Designing a minibinder for a MaoC/PaaZ domain protein

The target is a MaoC/PaaZ C-terminal domain-containing protein from Fredinandcohnia.

Target sequence: MQWSEFEIDQELKPLVKPPIEKVHLVQYAGASGDFNLIHTDEETAKNAGLPGVIAHGMLSVGYIGQLLTNLAGNKGFVSNLNVRFTGMVFPGDVVTCRAKVVAKDEVNRTVVFKISSETPEKQVITGDATITFYHE

Starting binder sequence: MDEAYFSITIKSKKYGEEINKLFKSLDENIGYIALKEKFEELEEEAKKKGDGLTVTFSADEDPPFLF

The two are predicted to dock like this:
């Protein structure tokens, strides 16, 4: 989208990912190099006091990255991202990512978004992001 | 509140496509350390060419979800 197409308080189309699978968590462990067994071994996760294995926090940030880069397209780039992790993602969960326009700056050609990701049970990421747009 | 935090800030007039590609690579599960290394490589390439690119990372040491 172009800078001029965003409006304050606009809620962008949500990004809805397929349900998380245990095999995806194993693939992510290999790709990321984070082999903490709470992500891949049910007994370890339960011994740590969790209901079962959980996704890596950065996996959920990747979904936010997909949302933001889709919004930028070839018209701009992600220039700022700030997130707080507020919940856990379990196998079977559907993650939904949302963005709302909260500010625009014409001189710097930025749009600031309030961002979140959630499962049906709870919010798992909250924060904000900025896209800097090229001149049209 | 003791919430996990992650932040990245980028100042650049060039490299927009490269920057977005790195954010997109998170969807391919490269993780925080690999992402940071790739941005540092891009900064070094820009420095060699005399281009302005600055990337700043911030994260908590002991977030509840980084175990």
């Amino acid at each position: 989208m172009q800078w001029s197409e965003f409006e304050i308080d606009q809620e962008l189309k949500p990004l809805v990912k397929p349900p998380i699978e245990k095999v995806h968590l194993v693939q992510y462990a290999g790709a990321s190099g984070d082999f903490n067994l709470i992500h891949t071994d049910e007994e370890t996760a339960k011994n740590a006091g969790l209901p079962g294995v959980i996704a890596h926090g950065m996996l959920s940030v990747g979904y936010i990255g997909q949302l933001l880069t889709n919004l930028a397209g070839n018209k701009g780039f992600v220039s700022n991202l700030n997130v707080r992790f507020t919940g856990m993602v379990f196998p079977g969960d559907v993650v939904t990512c949302r963005a709302k326009v909260v500010a625009k700056d014409e001189v710097n050609r930025t749009v600031v978004f309030k961002i979140s990701s959630e499962t049906p049970e709870k919010q798992v990421i909250t924060g904000d992001a900025t896209i800097t747009f090229y001149h049209e | 509140m003791d919430e996990a935090y992650f932040s990245i800030t980028i100042k650049s007039k060039k490299y927009g496509e490269e920057i977005n590609k790195l954010f997109k690579s998170l969807d391919e599960n490269i993780g925080y350390i690999a992402l940071k290394e790739k941005f540092e490589e891009l900064e070094e390439e820009a420095k060699k060419k005399g281009d302005g690119l600055t990337v700043t990372f911030s994260a908590d040491e002991d977030p509840p979800f980084l175990f």

All structures and binding effects here are predictions from modelled interfaces, not measurements.

Q: Is A4S/F23Y/F67A predicted to improve binding over the parent sequence, meaning the best design so far?

A: No, it is roughly neutral. In the binder's opening loop, S4 keeps the backbone hydrogen bond to target F85 but loses the packing A4 had there. In the first helix, Y23 rests on target V78 and L81 as F23 did. At the tail, F67 lay against target I54, whereas A67 makes backbone hydrogen bonds with target G57 and M58 and touches M58 and F85. Binder E3 gains a salt bridge to target R84, while binder Y5 and S7 lose hydrogen bonds to target N82. Gains and losses may cancel, and the parent sequence stays.

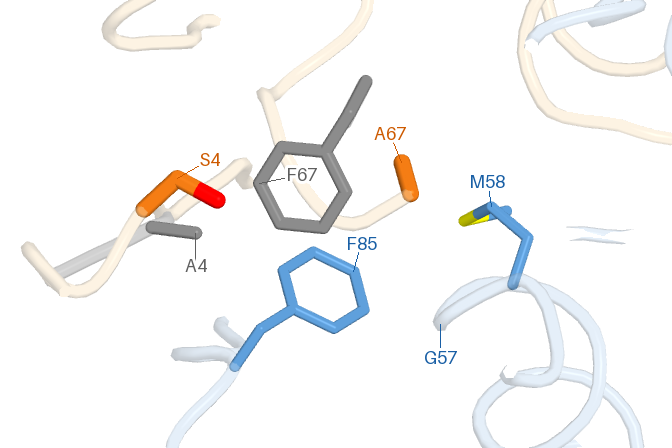
F67A and A4S near target G57, M58 and F85, with the old binder laid onto the new pose, old side chains in gray, new ones in orange and target residues in blue. Dashes in these pictures mark polar contacts in a single prediction; only those that persist from model to model count as bonds in the text.

Q: Is E28M a gain or a loss for predicted binding?

A: Seemingly neither. Position 28, in the binder's first helix, only grazes target A31 as either glutamate or methionine, so the hydrophobic side chain finds little to bury itself against. Binder F23 also loses contact with target L81. The mutation is not kept.

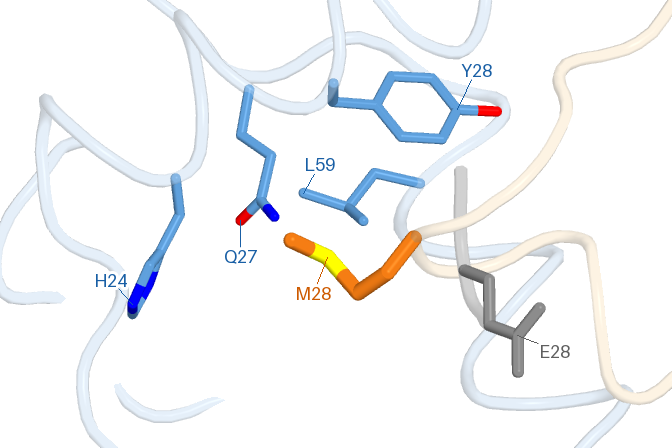
E28M with target H24, Q27, Y28 and L59.

Q: Is the F67L candidate expected to bind more strongly than the parent sequence?

A: No, about equally. The binder's last residue leaves target I54, settles against target F85 and forms a backbone hydrogen bond with target G57. The tail seems able to trade one resting place for another without needing an aromatic ring. F67 stays.

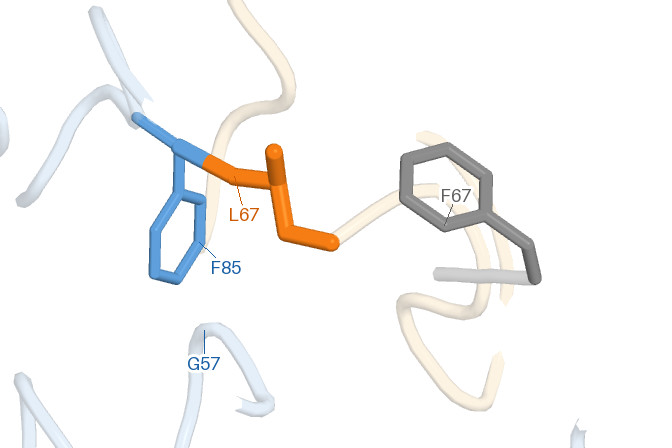
F67L near target G57 and F85, with the old binder laid onto the new pose.

Q: Does I8R/I19T/L26F outperform the parent sequence in predicted binding?

A: No, it does far worse, and the model cannot place it reliably on the target. In the parent sequence, I8 in the binder's first strand hydrogen bonds through the backbone with target N80 and L81 and packs against L81. In the first helix, I19 leans on target F77, and L26 on target M58, V61 and G62. The candidate puts a charge, a small polar group and a bulky ring at these three hydrophobic sites. Any of them could be responsible, and all are dropped.

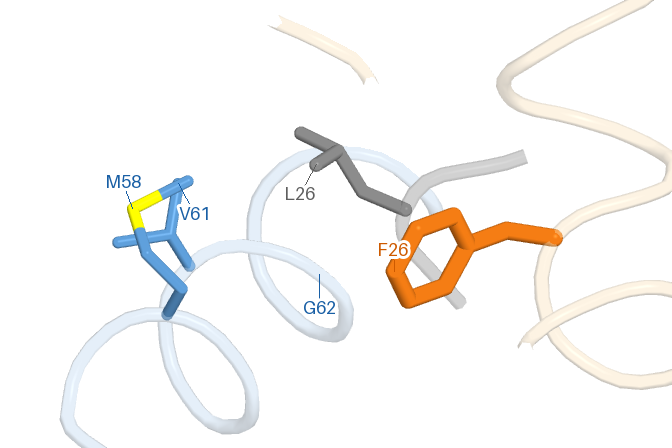
L26F beside target M58, V61 and G62, with the variant laid onto the earlier design's pose.

Q: In which direction is N20Y predicted to shift affinity?

A: Downward. N20, in the binder's first helix, hydrogen bonds to the backbone of target G76 and V78 while packing against target T69 and F77. Tyrosine touches T69 and G73 but loses both bonds and the F77 contact. Binder Y5 and F23 also lose contacts, though F6 gains one. A short amide probably fits this stretch of target backbone in a way a large ring cannot, and N20 stays.

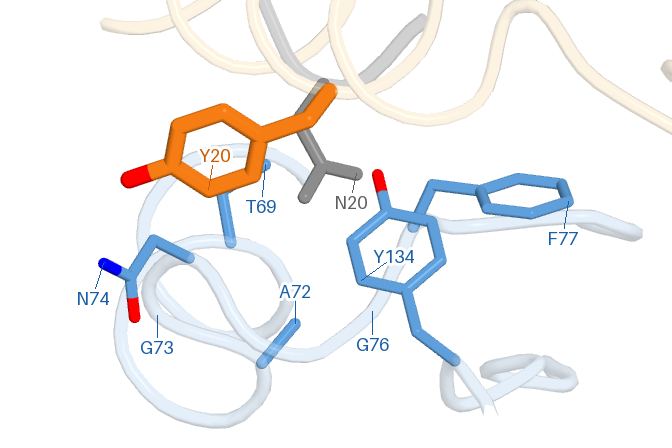
N20Y among target T69, G73, G76 and F77.

Q: Is E28L expected to make the binder less effective?

A: Yes, less effective. Binder E28 only brushes target A31, and leucine has no consistent contact with the target at all. So small a change in contacts does not explain the drop, particularly as methionine was tolerated here. The glutamate is kept.

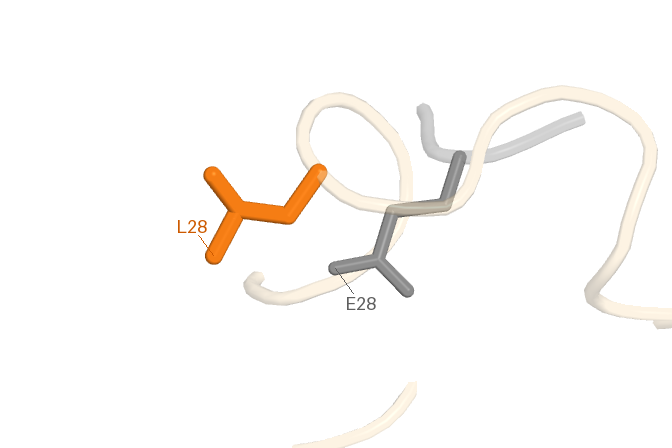
E28L, with the old binder laid onto the new pose and no target residue near enough to draw.

Q: Does S7N improve predicted binding?

A: No, it makes little difference. S7, in the binder's first strand, hydrogen bonds to target N82. The longer asparagine packs against N82 and bonds instead to target N80 and the backbone of L81. Meanwhile, binder Y5 loses its bond to N82, and binder I8 its bond to N80. The polar network appears rearranged with no net benefit, so the parent sequence stands.

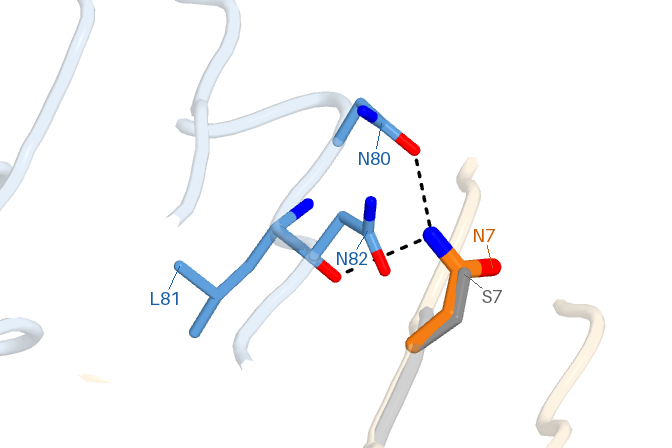
S7N beside target N80, L81 and N82.

Q: Would you expect E17A to be a gain or a loss for binding?

A: Seemingly a wash. Position 17, in the binder's first helix, makes only glancing contact with target Y134 before and after. The glutamate probably contributes little at this edge of the interface. The mutation is not carried forward.

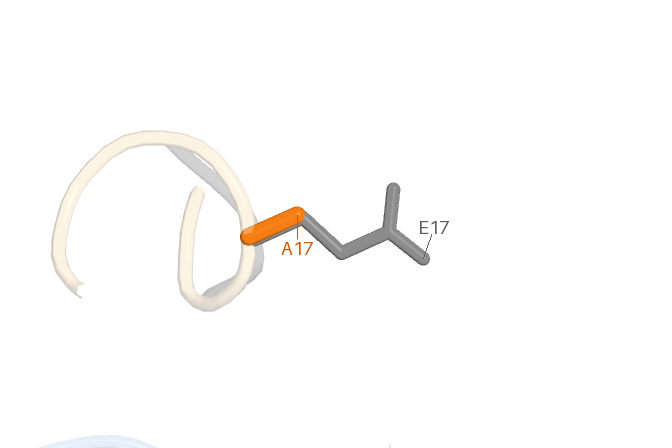
E17A, with no target residue close enough to be shown.

Q: Is the D27Y candidate a stronger binder than the parent sequence in the model?

A: No, it is equivalent. D27, in the binder's first helix, hardly reaches target K17, G62, Y63 and Q66. Tyrosine spans the gap and packs against the last three, and binder F6 picks up target F85. Filling this space is apparently not enough by itself, and the tyrosine is not adopted.

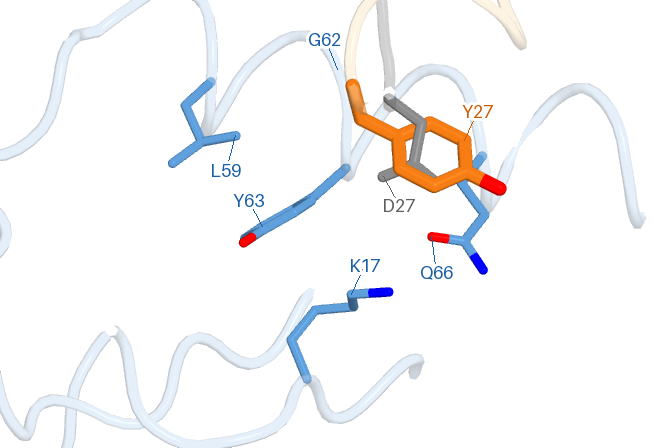
D27Y with target K17, G62, Y63 and Q66.

Q: Is it fair to say that I8N outperforms the parent sequence in predicted binding?

A: No, it falls far short, with no dependable bound structure. Asparagine could in principle make the same backbone bonds to target N80 and L81, which points to the loss of the hydrophobic side chain. Binder I8 probably anchors the strand against target L81, and may also support the binder's own fold. That would fit the earlier candidate containing I8R too. Isoleucine stays.

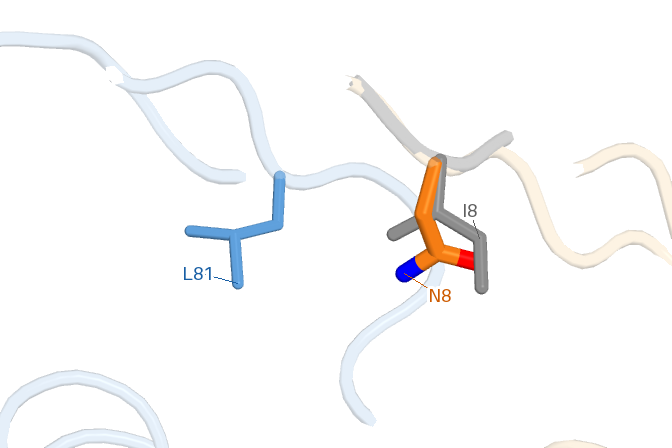
I8N next to target L81.

Q: Which way is D27E expected to move affinity?

A: Upward. With one more methylene than aspartate, binder E27 forms a salt bridge with target K17 and packs against target G62 and Y63. Binder E3 also gains contact with target T86. Aspartate had the charge without the reach, and tyrosine the reach without the charge, so the benefit plausibly comes from having both. This candidate becomes the parent sequence.

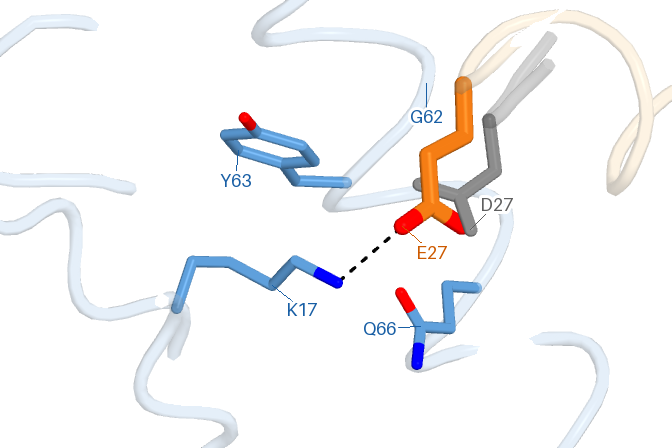
D27E with target K17, G62, Y63 and Q66.

Q: Does I19M make the binder less effective in the prediction?

A: Yes, much less. Binder I19 packs against target F77, but methionine holds no stable contact and the binder shifts on the target. Binder F23 moves from target V78 to G65 and T69, and binder K13 meets target Y134. Binder L26 loses a backbone hydrogen bond to target Y28, and binder E3 leaves target T86. Both side chains are hydrophobic, so isoleucine's compact, branched shape may be what seats the helix. I19 is retained.

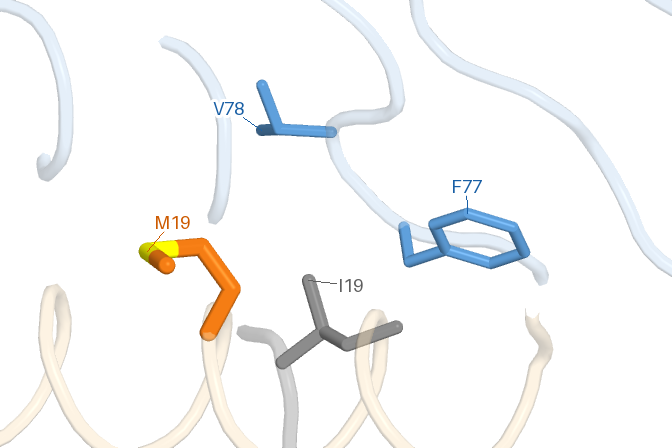
I19M near target F77 and V78.

Q: Is E3R/A4V/N20K predicted to improve binding?

A: No, it makes binding far worse. In the binder's opening loop, E3 touched target T86, whereas R3 brings a positive charge close to target R84. V4 keeps alanine's contacts with target F85. K20 hydrogen bonds to the backbone of target G73 and G76 but gives up the V78 bond and the packing on T69 and F77. Binder E17 gains bonds to target Y134, but the salt bridge from binder E27 to target K17 disappears, as do binder L26's contacts with target Y28 and M58. Charge repulsion and the loss of N20 are both plausible causes that this candidate cannot separate. None of the mutations is kept.

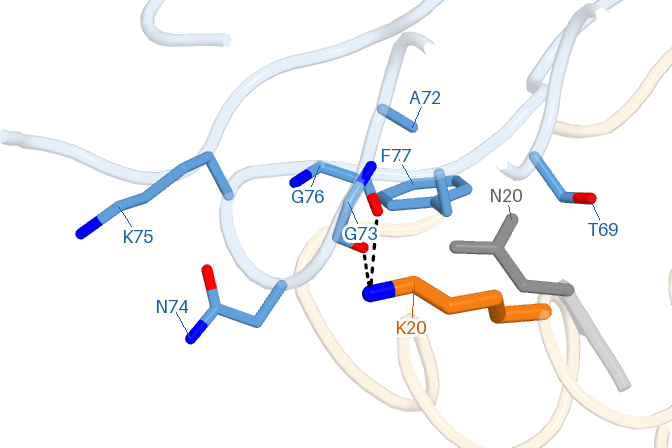
N20K among target T69, G73, G76 and F77.

Q: Does I10Q look like a gain or a loss for binding in the model?

A: Seemingly a large loss, and no convincing pose emerges. I10, in the binder's first strand, pairs its backbone with target S79 and packs against that residue. As at position 8, replacing a branched, strand-favoring hydrophobic residue with a polar one may loosen the strand or the binder's core. The parent sequence keeps I10.

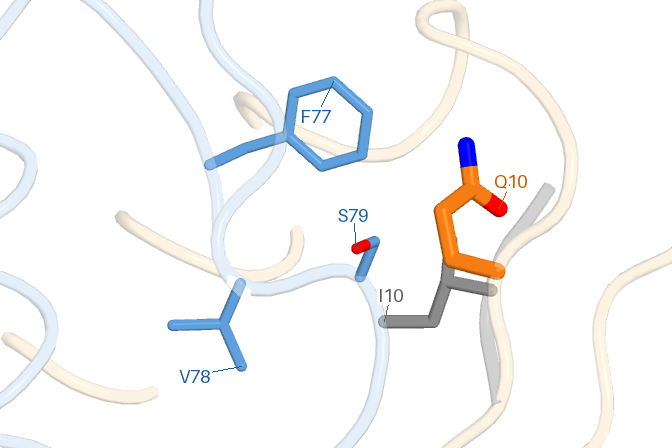
I10Q beside target F77, V78 and S79.

Q: Is the I30L candidate predicted to bind more strongly than the parent sequence?

A: No, about the same. Position 30, in the loop after the binder's first helix, hydrogen bonds to target Y28 through its backbone in both versions. That likely explains why exchanging two similar side chains matters little. I30 stays.

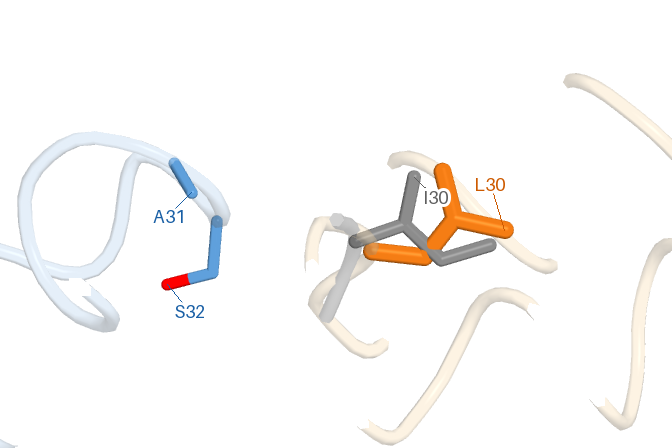
I30L near target A31 and S32.

Q: Is it accurate to say that A4P/S7E/S12A outperforms the parent sequence in predicted binding?

A: Yes, it does. Binder P4 retains the backbone bond and packing with target F85, and may stiffen the loop leading into the strand. Binder E7 trades serine's hydrogen bond to target N82 for one to N80, while packing against N82. Further along the strand, A12 packs against target F77, which S12 only skimmed. Binder E3 loses its contact with target T86, and binder Y5 its bond to target N82. No single mutation can be credited, and all three are carried forward.

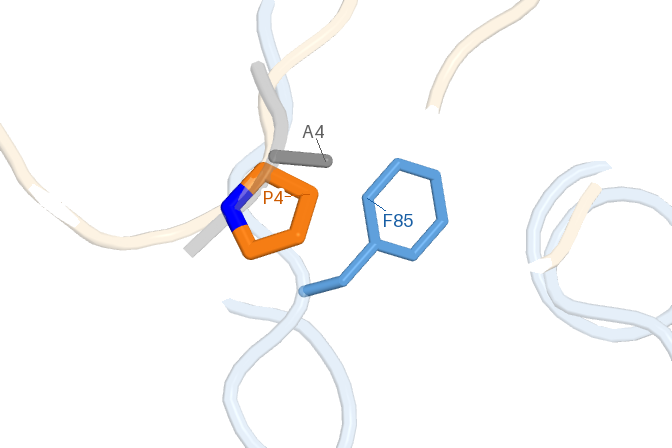
A4P against target F85.

The best design overall therefore carries A4P/S7E/S12A/D27E. It is predicted to bind far better than the starting design, and its interface is modelled with confidence.

Final binder sequence: MDEPYFEITIKAKKYGEEINKLFKSLEENIGYIALKEKFEELEEEAKKKGDGLTVTFSADEDPPFLF

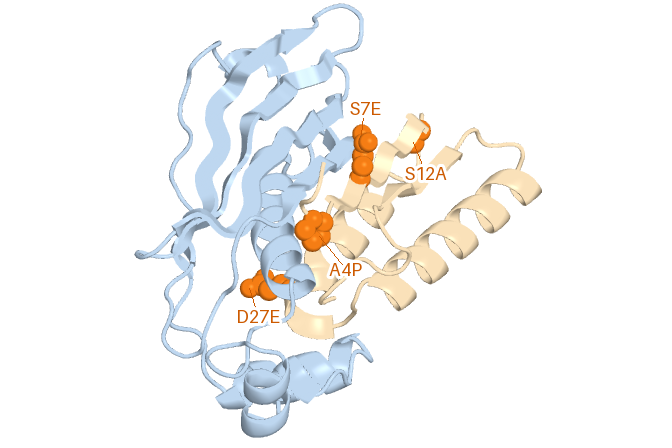
The final complex, with the target in pale blue, the binder in pale orange and side chains that differ from the start as orange spheres.

The predictions favor a binder that lays a strand alongside the target's strand, with binder positions 4, 6, 8 and 10 making backbone hydrogen bonds to target F85, V83, L81 and S79. They favor isoleucine over polar residues at 8 and 10. The phenylalanine at 6, never varied, covers target V61, V83 and F85. Polar side chains at 7 and 9 meet target N80 and N82. Proline at 4, glutamate at 7 and alanine at 12 are supported only as a set.

On the binder's first helix, the predictions favor a branched isoleucine at 19 against target F77, a short amide at 20 for the target backbone at G76 and V78, and an acid at 27 long enough to reach target K17. An aromatic ring at 23 and leucine at 26 supply hydrophobic packing, though neither position was tested alone. Binder positions 17, 30 and 67 tolerate the changes tried.

The models argue against polar residues at binder 8 and 10, methionine at 19, tyrosine at 20 and leucine at 28. With less certainty, they also disfavor lysine at 20 and a positive charge near target R84.